# Tuning a minibinder against an SgcJ/EcaC family oxidoreductase

The target is an SgcJ/EcaC family oxidoreductase from Modestobacter, or possibly one domain of it. The site centres on an alanine-rich helix, bordered by a glycine-rich stretch and two strand segments.

Target sequence: MTGAPADRPRAAIGPVPDDVAEAVTAVLAGIQSGFNAKTPGTSMGGFLADAVSVSPDGRQTSGGHELTEYHQHRLTGPARHWRIQQEVQQLALVDEDTVVADVHQRMQTPEGDFTNRGTAVLVRRAGEWWIARFHNTRATGG

The starting design is a 64-residue minibinder with three helices: MEELFERIIRELERERGGKEFSEPGREQFRRMLEIYLRSNPNASPEEIREFLEFLANQAIRRFP

Predicted structure:
């Protein structure tokens, strides 16, 4: 075998089963629900204890508890009047217990609207799906 | 609370033509409700239904 690069392997191992899609989208939906209700326990409650998140400004927060505290601060201060509309654009099942999700967030603020594009890594642990990583980026033109 | 959850889920299934959610999906909805209630301990049945309906609507999307 010459090692020719003509056939790159695929990330997805197959189509996302309906049960996985149902569970994964429910976990991600908690982000919008808690953000808009200003309840960070709900918005961050689907994150693993050792989850890592990167916000659009590049700030990294490590830990599900730390994420909840950080969002408590943001949702009572700088983002207290912001609302999001989050939409899951694509799911890729990269192994039976791992999904990568692409999400869009439309941010509505008193100073104007903008869009974020996020990548979430979700893992299944003991039959439950959790967010392990969420990497968010402000889209250009927003 | 389990009785309310089951009633709401059955109502949502009826609204989608009787198509049932998967058992793993229902379990995940239940976990998300538990998380929600920790932050919203006085949530009314209507607020709980609105929350579950939102989750269910995300779940019916098709992905390319």
């Amino acid at each position: 075998m010459t090692g020719a690069p003509a056939d790159r392997p695929r990330a997805a191992i197959g189509p996302v089963p309906d049960d996985v899609a149902e569970a994964v989208t429910a976990v991600l939906a908690g982000i919008q629900s808690g953000f808009n209700a200003k309840t960070p326990g709900t918005s961050m409650g689907g994150f693993l204890a050792d989850a890592v998140s990167v916000s659009p400004d590049g700030r990294q927060t490590s830990g599900g508890h730390e994420l909840t505290e950080y969002h408590q601060h943001r949702l009572t201060g700088p983002a207290r009047h912001w609302r999001i509309q989050q939409e899951v654009q694509q799911l890729a099942l990269v192994d039976e217990d791992t999904v990568v999700a692409d999400v869009h967030q439309r941010m509505q603020t008193p100073e104007g609207d903008f869009t974020n594009r996020g990548t979430a890594v979700l893992v299944r642990r003991a039959g439950e799906w959790w967010i392990a990583r969420f990497h968010n980026t402000r889209a250009t033109g927003g | 609370m389990e009785e309310l959850f089951e009633r709401i889920i059955r109502e949502l299934e009826r609204e989608r033509g009787g198509k049932e959610f998967s058992e793993p999906g229902r379990e995940q909805f239940r976990r998300m409700l538990e998380i929600y209630l920790r932050s919203n301990p006085n949530a009314s049945p209507e607020e709980i239904r609105e929350f579950l309906e939102f989750l269910a609507n995300q779940a019916i999307r098709r992905f390319p």

The structures and binding effects described here, however plausible, are only predictions. Each trial mutates the binder and is compared with the baseline, the best design so far.

## Around the edges of the site

Trial 1, S22->V/F51->G, is predicted to weaken binding greatly. Binder S22, in the loop before helix 2, hydrogen-bonds to target E22, while F51 in helix 3 rests against target S33. Valine lacks the hydroxyl, and glycine removes the ring and tends to loosen a helix. Either could matter, but the variant cannot be placed reliably on the target. The baseline stays.

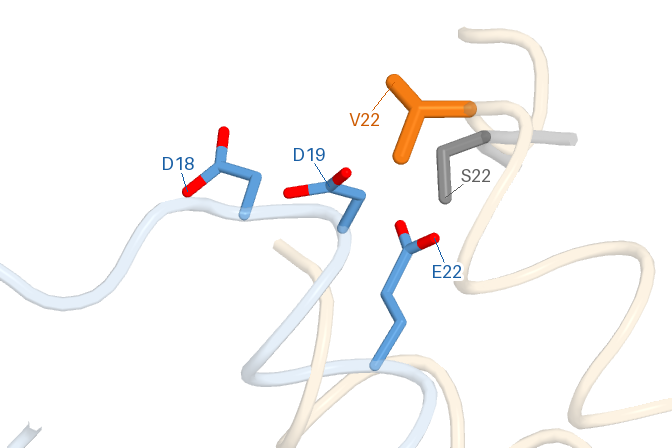
S22->V near target D18, D19 and E22, with the variant overlaid on the earlier pose (old side chain gray, new orange, target residues blue). Throughout, dashed lines are the polar contacts of just the one model drawn; some don't hold up in repeat predictions, and the text doesn't count them.

In trial 2, E27->S/S39->D, the modelled interaction gets stronger. Both positions lie in helix 2, and 27 makes no lasting contact before or after. Binder S39 touches target T39 and hydrogen-bonds to the backbone of target T42. Aspartate adds hydrogen bonds to the target's G41 backbone and T42 side chain, as suits a carboxylate facing backbone NH groups and a hydroxyl. Neither mutation is isolated, and both join the baseline.

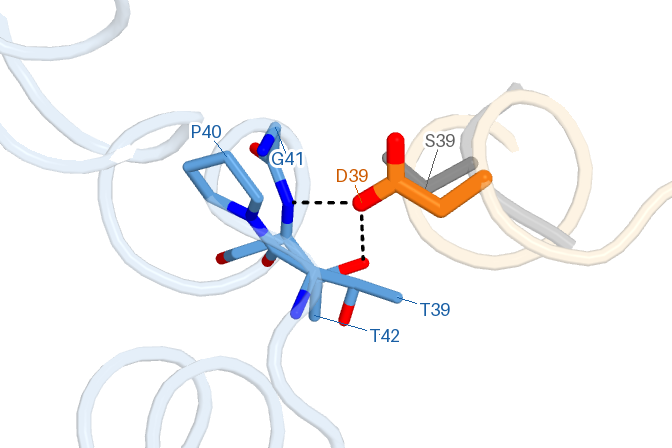
S39->D beside target T39, P40, G41 and T42.

Trial 3, P24->A/F63->L, is predicted to strengthen binding. Alanine, early in helix 2, touches target D19 just as proline does. In the binder's tail, F63 lies against target V88, Q89 and L91, whereas leucine finds no regular partner. Binder F21 regains a contact with target E22, but the contacts do not really explain the gain. Both mutations carry forward.

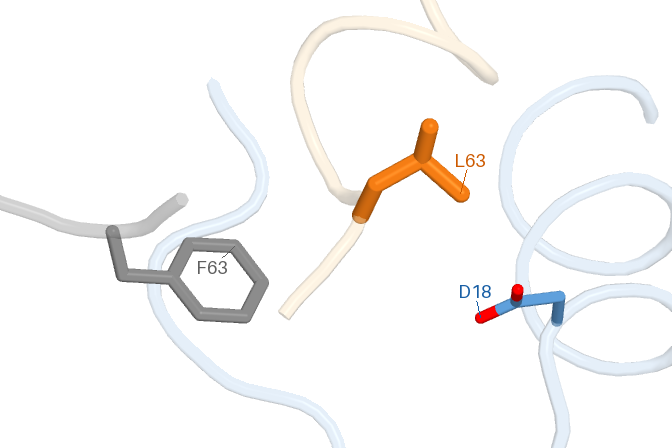
F63->L near target D18, with the old binder overlaid on the new pose.

With S44->T in trial 4, predicted binding is essentially unchanged. Neither residue in this binder loop keeps contact with the target, so the added methyl presumably has nothing to act on. S44 remains.

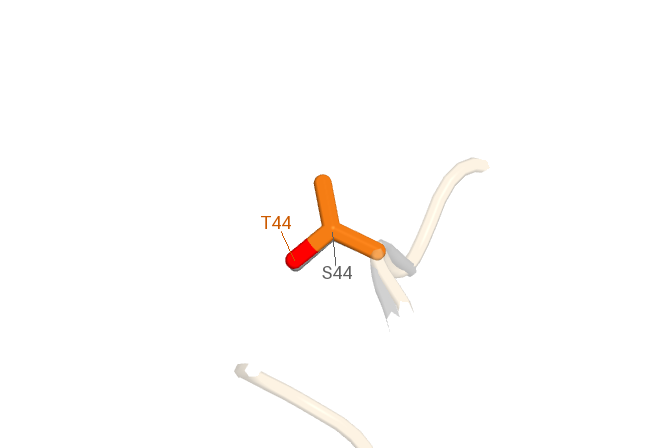
S44->T, with no target residue close enough to draw.

## Helix 2 and its neighbours

Trial 5, R31->I/I35->L, leaves the modelled interaction about the same. Binder R31 forms a salt bridge with target E128, hydrogen-bonds to the target's W129 backbone and leans on its W130. Isoleucine merely touches E128, while leucine at 35 preserves the contact with target G45. Binder M32 also picks up target V27. The arginine's polar bonds appear dispensable, but the pair is not adopted.

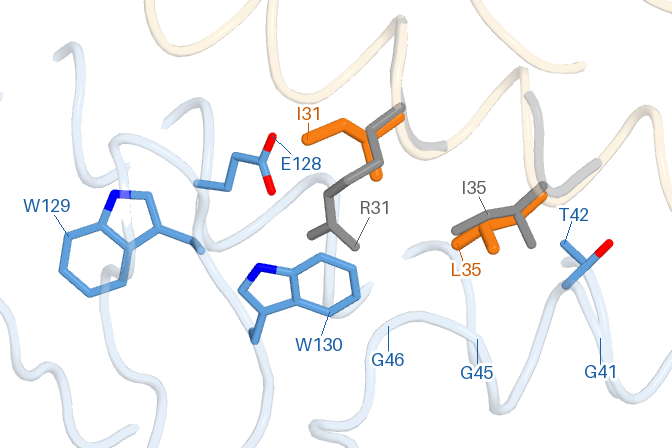
R31->I/I35->L among target G45, E128, W129 and W130.

Trial 6 makes Q28->M/R31->Y, and the modelled interaction gets much weaker. Binder Q28 sits against target A23, A26 and V27 and hydrogen-bonds to the target's W129 backbone; methionine loses that bond and the A26 contact. Tyrosine gives up the arginine's polar links for a hydrogen bond to the backbone of target G45, with which binder I35 loses touch. The new side chains may fit poorly here, though their effects cannot be separated. Both are discarded.

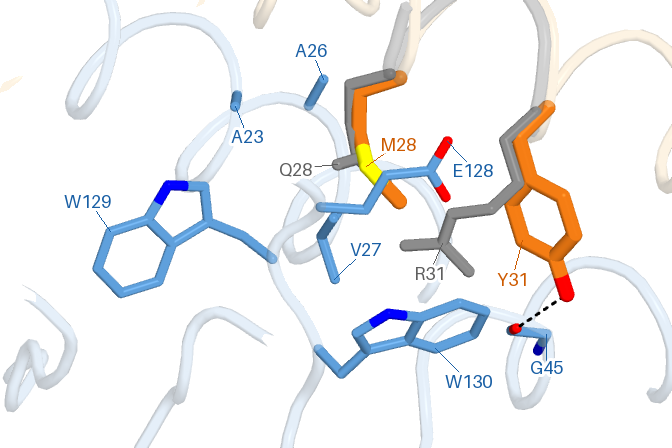
Q28->M/R31->Y near target A23, V27, G45 and E128 to W130.

Q28->A, in trial 7, is predicted to strengthen binding. Alanine keeps only the contact with target A23 and sheds the hydrogen bond to target W129. Meanwhile, binder M32 reaches target V27, and binder L55 reaches target A26. A small, helix-favouring residue probably lets its neighbours settle against the target helix, which also suggests that the lost hydrogen bond alone does not explain trial 6. A28 enters the baseline.

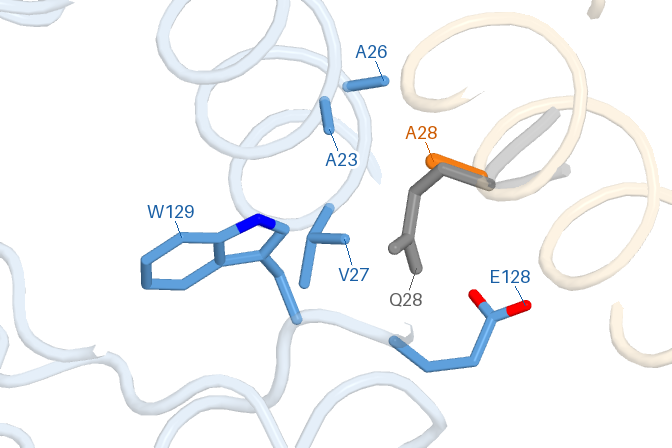
Q28->A facing target A23, A26, V27 and W129.

For trial 8, D39->Y/F54->V, the prediction is a sharp weakening of binding. Tyrosine still touches target G41 but loses all of the aspartate's hydrogen bonds. In helix 3, F54 covers target A29, Q32 and S33, which the shorter valine only grazes. New contacts from binder M32, Y36 and Q58 evidently do not compensate. Either mutation could be responsible, and neither is kept.

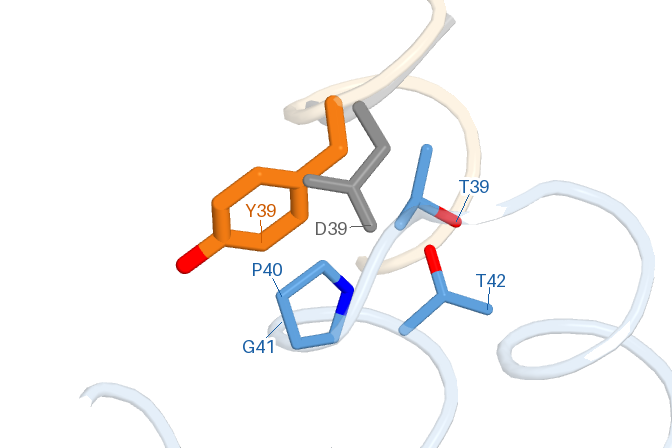
D39->Y beside target T39 to T42.

Trial 9, F29->Y, makes little difference to predicted binding. The helix 2 phenylalanine touches target E22 and A26, and tyrosine retains only A26. Binder F21 and M32 also lose contacts, and the hydroxyl finds no hydrogen-bond partner on the target. F29 stays.

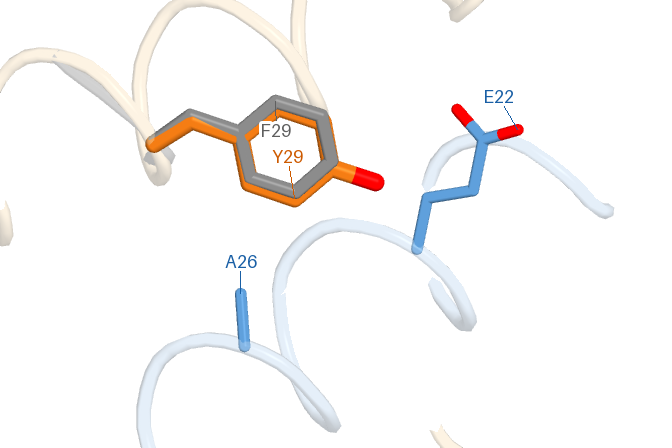
F29->Y next to target E22 and A26.

The modelled interaction holds steady in trial 10, I35->V. Both side chains lie against target G45, so isoleucine's extra carbon seems to add little. The baseline keeps I35.

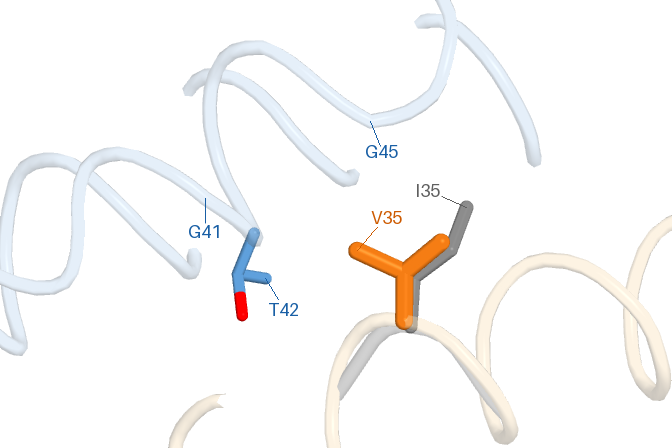
I35->V near target G41, T42 and G45.

Trial 11, F29->L, has no appreciable effect on predicted binding. Leucine loses target E22 and only brushes target A26, and binder M32 slips away from target V27. An aromatic ring therefore looks optional at 29, although the mutation is not taken up.

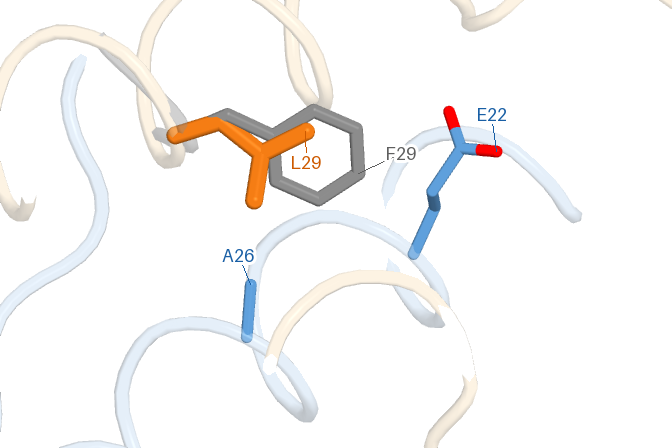
F29->L next to target E22 and A26.

## The target's glutamates

In trial 12, F21->D/S27->K, the modelled interaction gets weaker. Binder F21, in the loop before helix 2, rests on target E22. Aspartate puts a second negative charge beside that glutamate, and binder R16 loses its salt bridge to it. At 27, serine by now hydrogen-bonds to target E128; lysine touches E128 and bonds to the backbone of target G127 instead. Repulsion is a plausible but unisolated cause, and the pair is dropped.

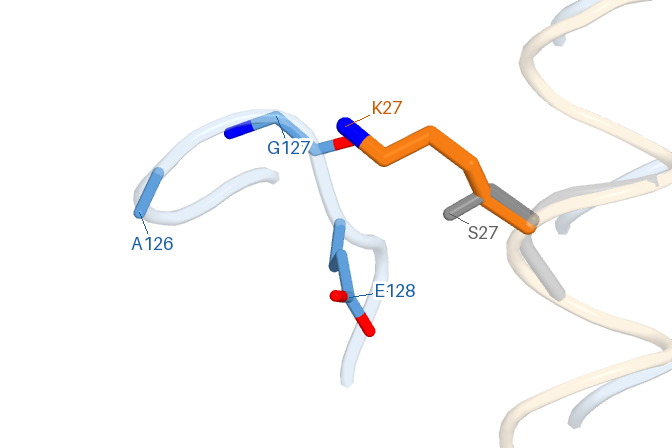
S27->K beside target A126, G127 and E128.

R31->L in trial 13 leaves predicted binding level. Leucine stays against target W130 but cannot make the salt bridge to target E128 or the hydrogen bond to target W129. As in trial 5, an aliphatic side chain suffices, perhaps because exposed polar bonds gain little over bonds to water. R31 is retained.

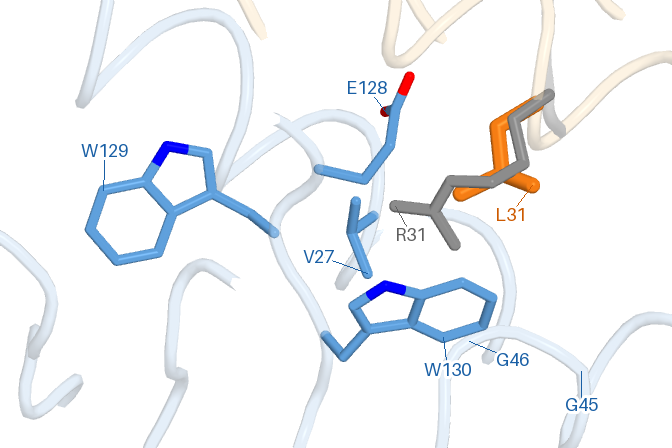
R31->L near target E128, W129 and W130.

Trial 14, R16->H, neither strengthens nor weakens the modelled interaction noticeably. Arginine reaches from helix 1 to form a salt bridge with target E22, while the shorter, mostly neutral histidine makes no lasting contact. This bridge too seems expendable, though R16 remains.

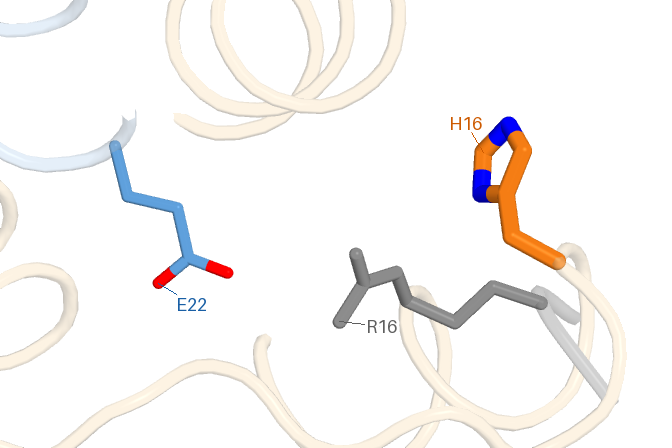
R16->H near target E22.

## The binder's tail and the end of helix 2

With Q58->E/R61->K in trial 15, predicted binding hardly moves. In the tail, binder Q58 touches target T25 and A29, and glutamate keeps only A29. Binder R61 has a salt bridge with target E87, a backbone hydrogen bond with target V88 and a contact with target Q89. Lysine holds none of these, but binder R62 moves onto V88, suggesting an adaptable tail. The baseline is unchanged.

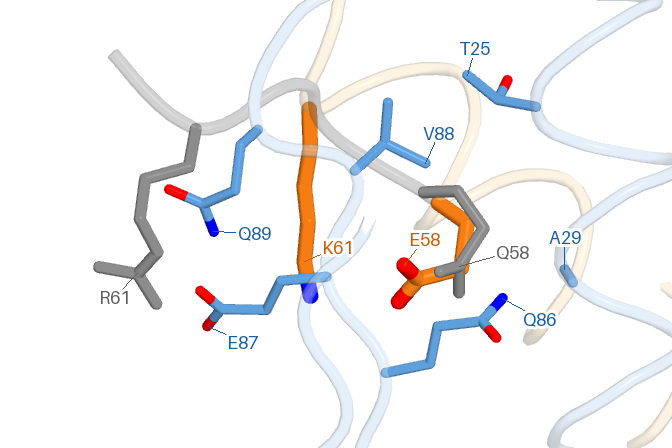
Q58->E/R61->K near target T25, A29 and E87 to Q89.

Trial 16, D39->S/R61->K, also gives about the same predicted binding. Serine touches target T39 but lacks the aspartate's hydrogen bonds to target G41 and T42. Lysine loses the salt bridge to target E87, this time keeping the backbone bond to target V88. The result cautions against crediting D39 alone for trial 2. Neither mutation is adopted.

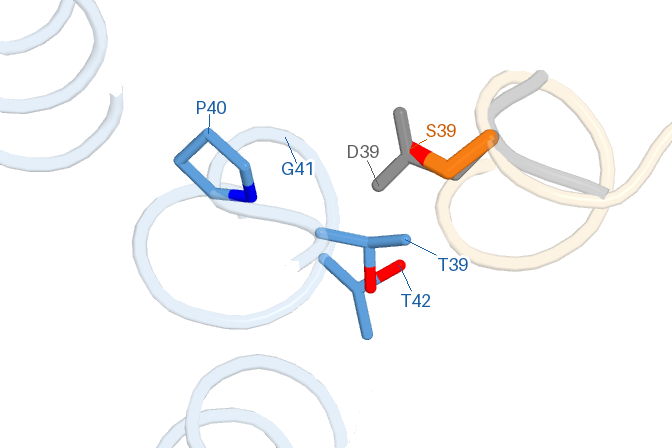
D39->S beside target T39 to T42.

In trial 17, S27->R/D39->S, the modelled interaction is much as before. Arginine replaces serine's hydrogen bond to target E128 with a salt bridge and bonds to the backbone of target A126. Position 39 again loses its hydrogen bonds. The effects may cancel or both be small, and the baseline stands.

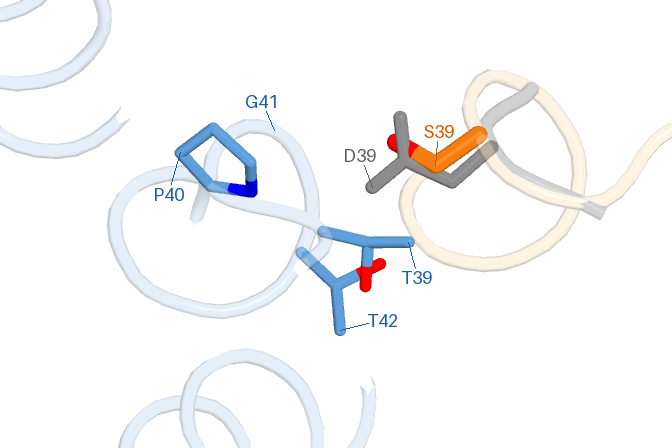
D39->S, here accompanying S27->R, near target T39 to T42.

## Helix 3 against the target helix

Trial 18, L55->F, is predicted to weaken binding severely. Leucine fits against target A26 and A29, and phenylalanine extends to target G30 and S33 as well. Yet binder M32 loses target V27, and binder D39 loses its contact with target T39 and its hydrogen bond to target G41. The larger ring probably props the binder away from the target, so touching more residues gives a worse fit. L55 stays.

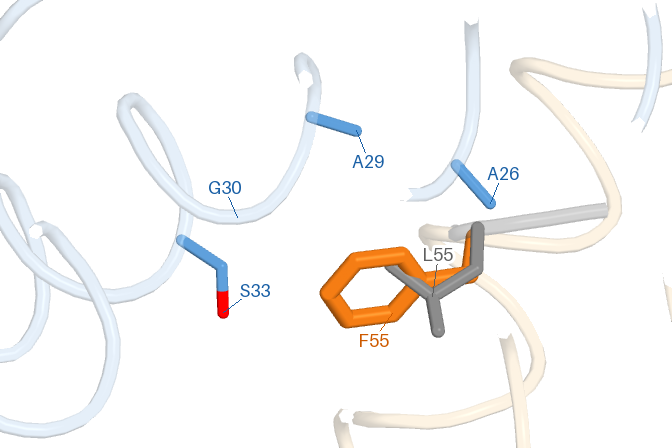
L55->F against target A26, A29, G30 and S33.

## What the target wants

The best design carries P24->A/E27->S/Q28->A/S39->D/F63->L and is predicted to bind far more strongly than the starting design, with a confidently modelled interface.

Final sequence: MEELFERIIRELERERGGKEFSEAGRSAFRRMLEIYLRDNPNASPEEIREFLEFLANQAIRRLP

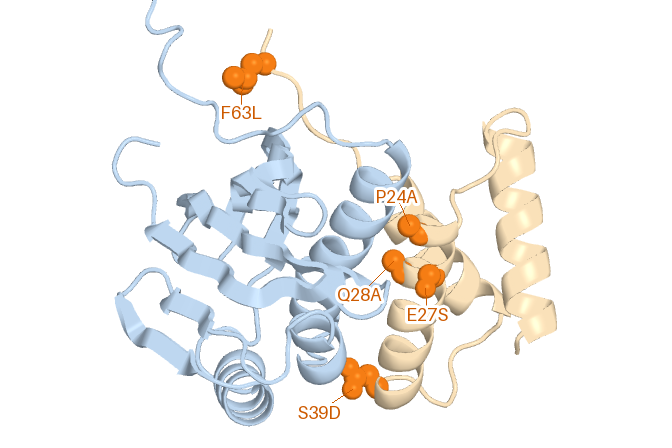
The final complex, with the target pale blue, the binder pale orange and the side chains that differ from the start as orange spheres.

The predictions favor a close, largely nonpolar fit along the target helix from A23 to S33. On the binder, this means a small residue at 28 and leucine rather than phenylalanine at 55, the two choices best supported by single mutations, with M32 resting on target V27. Binder F51 and F54 cover the helix near target S33, and binder S22 hydrogen-bonds to target E22. These three look worth keeping, although each was only mutated in a pair.

At binder position 39, aspartate or serine suits the target's T39 to T42 stretch. Position 29 accepts aromatic residues or leucine, and 31 and 35 accept medium-sized aliphatic ones. The salt bridges from binder R16, R31 and R61 can each be lost at little predicted cost.

The predictions argue against extra bulk at binder position 55 and, less certainly, against methionine at 28 with tyrosine at 31, tyrosine at 39, shrinking the helix 3 phenylalanines, or placing a negative charge beside target E22.